Target, a TraR/DksA C4-type zinc finger protein from an Anaerolineae bacterium: MSKDAQEVLRAELLQARRQLADLDRQLQHKPDFEIGEGSPAIITWEMNLARRSVLLRRIDDFERALERDSAGAYGTCEYCGAQINPERLRILPHTRQCIKCANIPKGSRPSARTRQRTAE

Starting design, a 63-residue minibinder with two helices: MKKKKKKKKKKKKIEKLFRKYYKQLKELFEYYESLGDKPGREFFRRVMRKFLRFYKRYLKKLK

Computed backbone of the complex, before any changes:
């Protein structure tokens, strides 16, 4: 990963962590559910819970991209091993698959069958 | 009539928040679709459906 791409990704991760902390502070003030399910306070609370799940997913994705970079795997397709197009990486810094593998139908990928074969 | 005016203000606030967050979710959905990350795309699609369900439930209460 280029130094510029690393800095962008680390900045995105820091921003996402700050947003998560702020959102967690907002979620500390649970609304009185006796008011009823459709109240503005309850709807806002539910939307914030969904937003929290989005931030957690984004943080995980950014952390995994940085881990791939430190292991020397950044920029290589995890499915076929080919180098991912640099333009694709510039636009999508945490992408793990080249465009060809990203378009493979789900049934053509390695299945969970390999994991189930040795359940011992 | 202060109750009705206050309720109308809260409705506009909720609509604004919904539009803001739904737009952000749609951008994330499109981002993961362009990545070819199908599990990530499906995750954000599910969150978008939850937002629509919450908003529809809110609108039903206002009837």
């Amino acid at each position: 990963m280029s130094k510029d791409a690393q800095e962008v990704l680390r900045a995105e991760l820091l921003q996402a962590r700050r947003q998560l902390a702020d959102l967690d502070r907002q979620l500390q003030h649970k609304p009185d559910f006796e008011i009823g399910e459709g109240s503005p306070a309850i709807i806002t609370w539910e939307m914030n819970l969904a937003r929290r799940s989005v931030l957690l997913r984004r943080i995980d994705d950014f952390e995994r991209a940085l881990e791939r970079d430190s292991a020397g795997a950044y920029g290589t397709c995890e499915y076929c091993g080919a180098q991912i197009n640099p333009e694709r990486l510039r636009i999508l810094p945490h992408t793990r698959q080249c465009i060809k593998c990203a378009n493979i139908p789900k049934g053509s990928r390695p299945s969970a069958r390999t994991r189930q074969r040795t359940a011992e | 009539m202060k109750k009705k005016k206050k309720k109308k203000k809260k409705k506009k606030k909720i609509e604004k928040l919904f539009r803001k967050y739904y737009k952000q979710l749609k951008e994330l959905f499109e981002y993961y679709e362009s990545l070819g990350d199908k599990p990530g795309r499906e995750f954000f699609r599910r969150v978008m459906r939850k937002f629509l369900r919450f908003y529809k439930r809110y609108l039903k209460k206002l009837k």

The target's site ran from a hydrophobic patch at Pro40 and Ile43, along a helix where Met47, Ala50 and Val54 lay among arginines, to the region around Leu92 and His94. All structures here, and all gains, losses and unchanged outcomes, were computed rather than measured.

## Mutant 1: Y31N, P39V

Y31N with P39V was predicted to bind more weakly than the starting design, the first baseline. Binder Tyr31, in helix 1, had rested against target Leu92 and hydrogen-bonded to His94, while Pro39, in helix 2, grazed target Arg57. The mutant could not be placed reliably, leaving its contacts unknown.

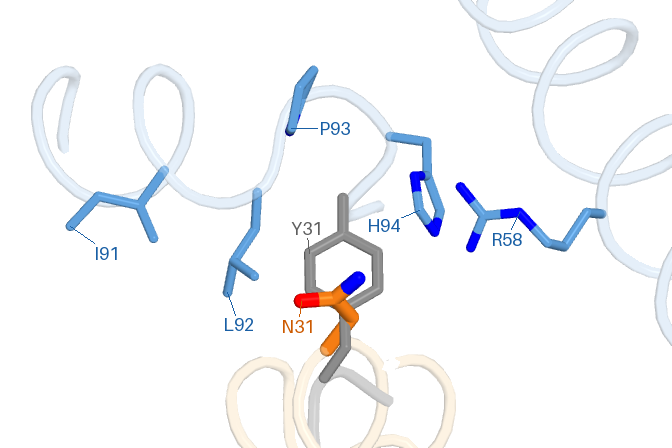
Y31N overlaid on the earlier pose near target Leu92 and His94, with the old side chain gray, the new one orange and target residues blue. Here and below, any dashes link polar atoms that lie close in one sampled model; some don't hold up in repeat predictions, and the text doesn't count them.

## Mutant 2: L35A

L35A was predicted to be helpful and entered the baseline. At the end of helix 1, alanine kept the backbone hydrogen bond to target Arg88 and the packing against Thr95, but lost Leu92. These contacts did not explain the gain.

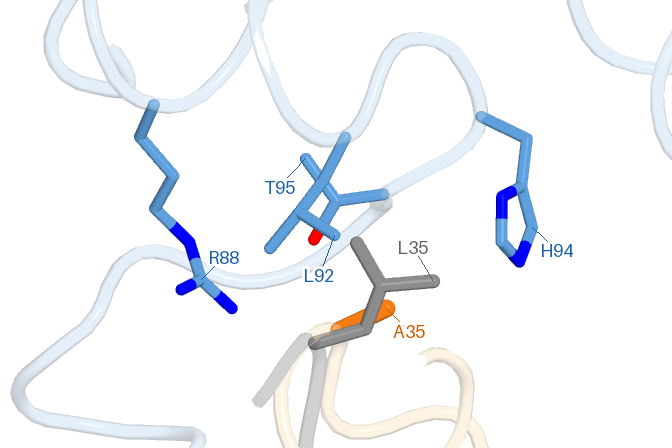
L35A beside target Arg88, Leu92 and Thr95.

## Mutant 3: A35V, R41A, V47I

Together, A35V, R41A and V47I were computed to be unfavorable. Binder Val35 lost the backbone hydrogen bond to target Arg88, perhaps because a β-branched residue fitted the helix end poorly. In helix 2, position 41 had no stable partner before or after, and Ile47 met target Val54 as valine had.

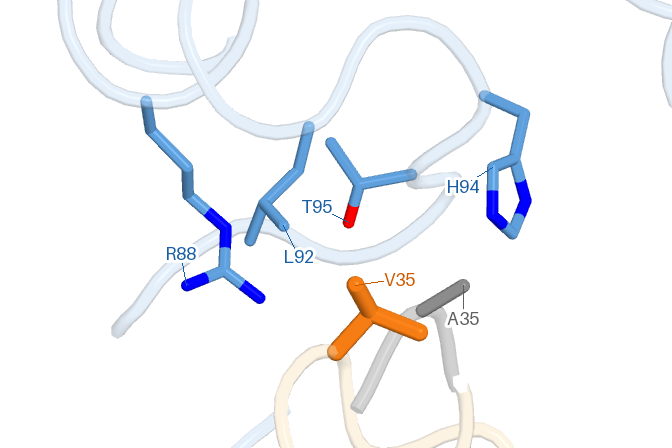
A35V beside target Arg88, Leu92 and Thr95.

## Mutant 4: K38H, F44Y, L62M

With K38H, F44Y and L62M, all in helix 2, the design was predicted to bind much more tightly and became the baseline. Unlike lysine, His38 engaged target Asn103, through packing and a backbone hydrogen bond. Tyr44 kept target Val54 but left Arg57, and position 62 remained without a partner. Elsewhere, binder Lys10 reached target Pro40, while binder Tyr32 lost its bond to target Asp61. The Asn103 contact may have helped, but no substitution was tested alone.

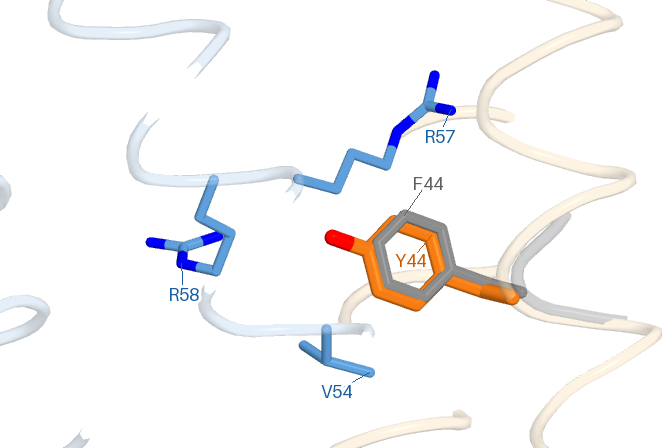
F44Y near target Val54 and Arg57, with the old binder overlaid on the new pose.

## Mutant 5: L17F, Y32F

L17F and Y32F, in helix 1, were predicted to be very harmful together. The larger Phe17 gained packing against target Met47 and Arg51. Phe32, however, lacked the hydroxyl for tyrosine's hydrogen bond to target His94 and also left Leu92. Those losses, along with reduced packing at target Pro40 and Ile43, may have outweighed the new contacts.

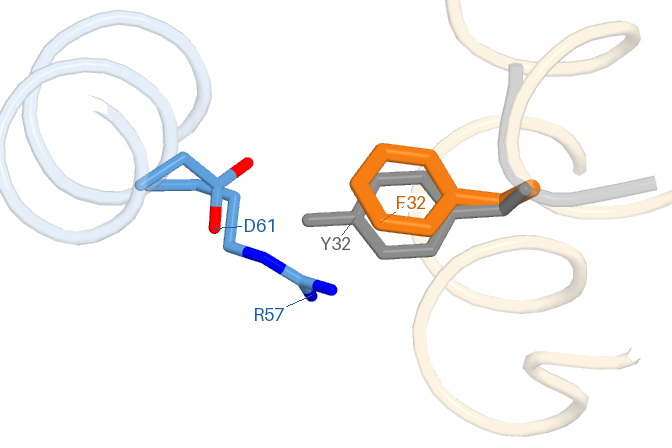
Y32F near target Arg57 and Asp61, with the old binder overlaid on the new pose.

## Mutant 6: Y21F, E42R, K61Y

The combination of Y21F, E42R and K61Y was computed to be strongly unfavorable. Phe21, in helix 1, still lay against target Arg51 but lost the hydrogen bond, a plausible cost. Binder position 42 made no lasting contact either way. Tyr61 spread from target Gly38 onto Ser39 and Pro40, while binder Lys10, Ile14 and Phe51 lost packing.

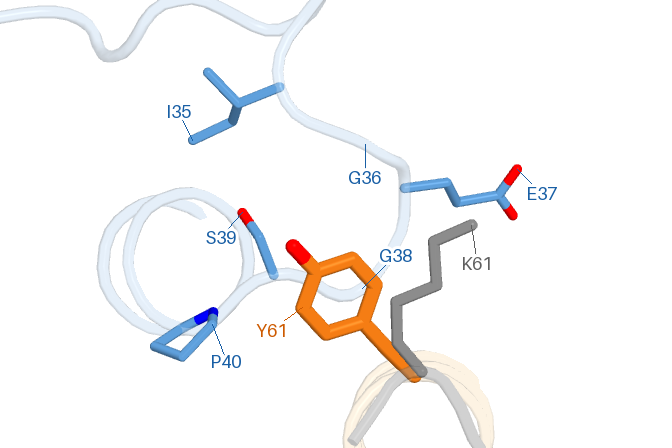
K61Y beside target Gly38, Ser39 and Pro40.

## Mutant 7: F43Y

The F43Y mutant was predicted to bind far more weakly. Phe43, in helix 2, had sat against target Val54 and Arg57. No dependable pose emerged with tyrosine, so the cost of the added hydroxyl went unexplained.

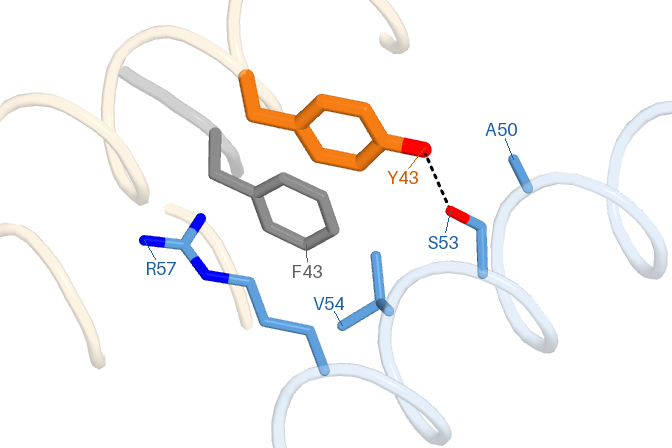
F43Y near target Ser53, Val54 and Arg57.

## Mutant 8: Y21F, F43Y, Y58F

Combining Y21F, F43Y and Y58F was predicted to be very harmful. The original side chains had contacted target Arg51, Val54 and Arg57, and Pro40 and Ile43, respectively. Only hydroxyls changed, but the mutant's placement was too uncertain to show their effects.

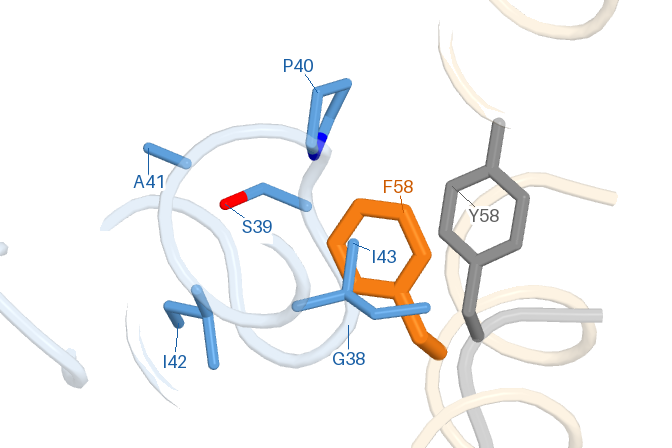
Y58F overlaid on the earlier pose near target Pro40 and Ile43.

## Mutant 9: I14V, F54P, Y58Q

I14V, F54P and Y58Q were jointly computed to be highly unfavorable. Binder Val14 preserved contact with target Pro40 and Ile43. Pro54 gave up phenylalanine's packing against target Ile43, Glu46 and Met47 and, lacking a backbone NH, may have distorted helix 2. Binder Gln58 only brushed the target where tyrosine had covered Pro40 and Ile43.

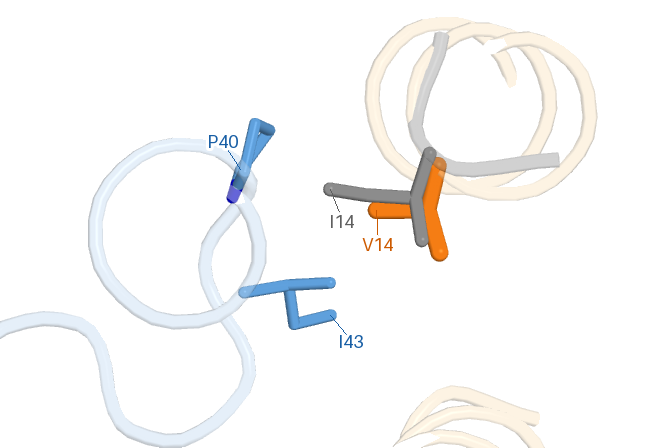
I14V near target Pro40 and Ile43, with the old binder overlaid on the new pose.

## Mutant 10: Y21T

With Y21T alone, the design was predicted to bind much more weakly. Threonine touched target Arg51 but lost the hydrogen bond, probably because its hydroxyl lacked tyrosine's reach. Other binder residues also lost packing at target Pro40, Ile43 and Met47.

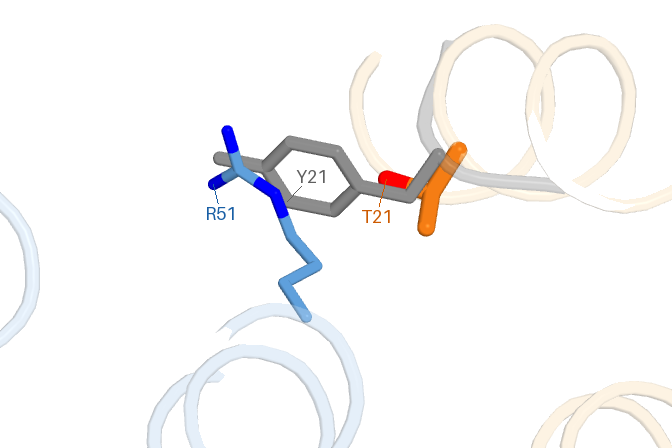
Y21T near target Arg51, with the old binder overlaid on the new pose.

## Mutant 11: L28Q, K61Y

L28Q with K61Y was computed to be favorable, and both joined the baseline. Position 28, in helix 1, stayed marginal to the interface. Near the end of helix 2, Tyr61 covered target Gly38, Ser39 and Pro40, where lysine had reached only Gly38. Binder Arg57 also gained contacts with target Glu37 and Ile43. The broad ring plausibly suited this stretch of small residues, though it was never tested alone and had not rescued mutant 6.

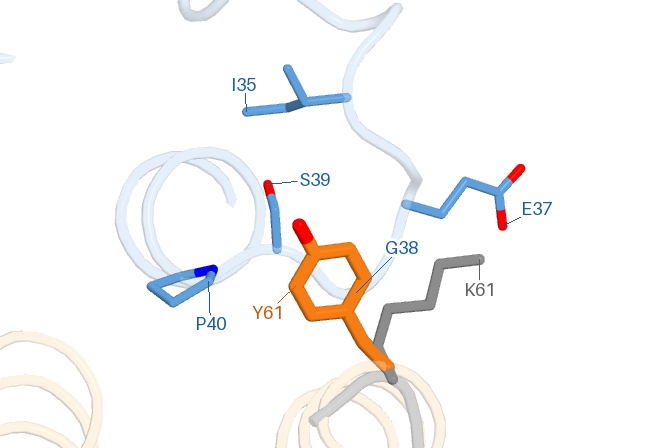
K61Y beside target Glu37, Gly38, Ser39 and Pro40.

## Mutant 12: R57Y

R57Y was predicted to be harmful. The binder's Arg57, in helix 2, had formed a salt bridge with target Glu46, hydrogen-bonded to the Glu37 backbone and leaned on Ile43. Tyrosine kept none of this, suggesting that a long, positively charged side chain suited this acidic spot.

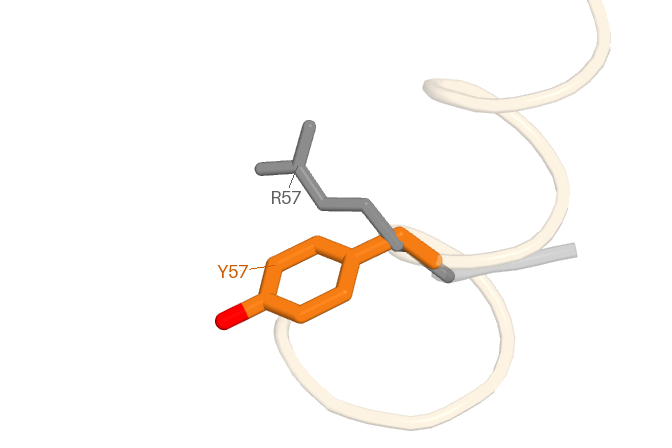
R57Y, with the old binder overlaid on the new pose and no target residue near enough to draw.

## Mutant 13: V47E

The V47E mutant was predicted to bind more weakly. Glutamate still touched target Val54, but its charge probably suited that nonpolar neighbor poorly. Elsewhere, binder Tyr21 lost its hydrogen bond to target Arg51, while binder Gln28 gained one to target Arg58.

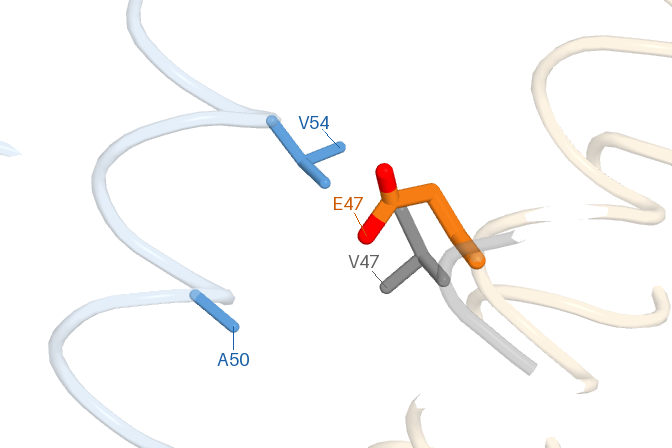
V47E beside target Ala50 and Val54.

## Mutant 14: K10D, Y31K, F43Y

K10D, Y31K and F43Y were predicted to be harmless together, but were not kept. Binder Asp10 sat closer against target Pro40, while Lys31 lost tyrosine's hydrogen bond to the target's Ile91 backbone and most of its packing. Tyr43 retained target Val54 and Arg57. New contacts elsewhere, with target Arg58, Ile91 and Asn103, may have compensated. The contrast with mutant 7 suggested that the effect of F43Y depended on context.

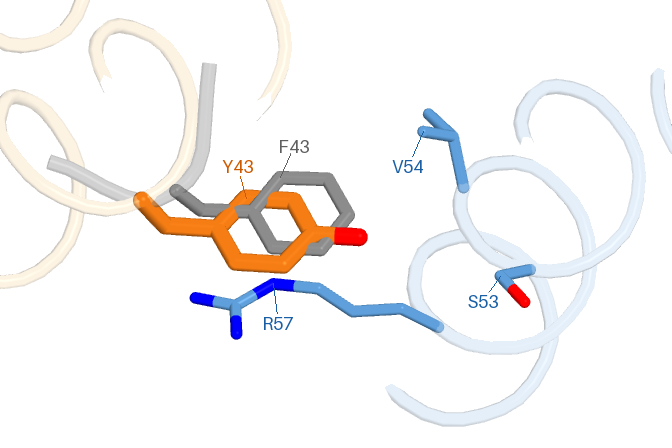
F43Y beside target Ser53, Val54 and Arg57.

## Mutant 15: Y21F, D37E, F51L

As a set, Y21F, D37E and F51L were computed to be strongly unfavorable. Binder Tyr21 had bonded to target Arg51, loop residue Asp37 had formed a salt bridge with target Arg88, and Phe51 had covered target Met47 and Ala50. Without a trustworthy pose, the cause remained unclear.

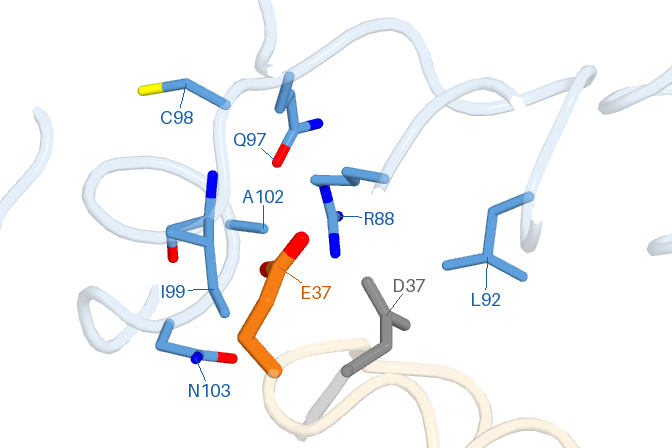
D37E overlaid on the earlier pose near target Arg88 and Leu92.

## Mutant 16: G40A

G40A was computed to be neutral, leaving the baseline unchanged. Early in helix 2, both residues merely skimmed target Arg57. Binder Ala35 and Gly36 gained backbone hydrogen bonds to target Arg88 as Asp37 lost its salt bridge and His38 its bond to target Asn103, possibly an even trade.

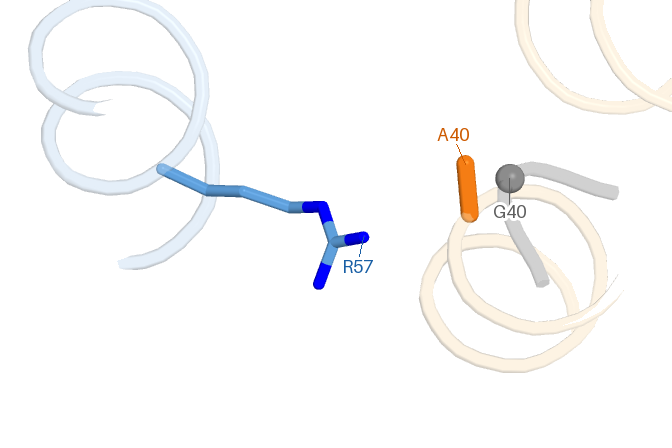
G40A beside target Arg57.

## Resulting design

Mutant 11 was the best overall, carrying L28Q, L35A, K38H, F44Y, K61Y and L62M. It was predicted to bind far more tightly than the starting design, with a confidently modelled interface.

Sequence: MKKKKKKKKKKKKIEKLFRKYYKQLKEQFEYYESAGDHPGREFYRRVMRKFLRFYKRYLKYMK

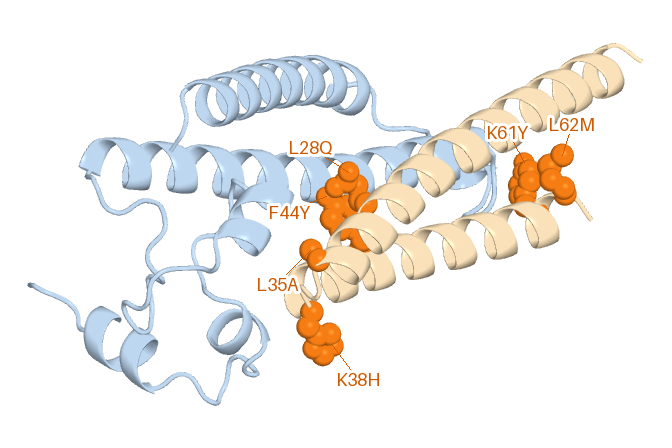
The final complex, with the target pale blue, the binder pale orange and substituted side chains as orange spheres.

## What the target wants

The predictions favored nonpolar and aromatic cover along the site: binder Ile14, Tyr58 and Tyr61 around target Pro40, binder Phe18, Phe51 and Phe54 around target Met47, and binder Phe43, Tyr44 and Val47 on target Val54.

They also favored polar groups with enough reach. Binder tyrosines 21, 31 and 32 hydrogen-bonded to target Arg51, Ile91 and His94, respectively, and binder Arg57 paired with target Glu46. Around the binder's turn, the preferred design had a small Ala35, with Asp37 facing target Arg88 and His38 against target Asn103.

Single substitutions argued against shortening binder Tyr21, replacing Arg57 with tyrosine or putting an acid at 47, and showed Tyr43 to be risky. Less directly, predictions for combined substitutions disfavored removing the hydroxyl at 21 or 32, β-branching at 35 and proline at 54.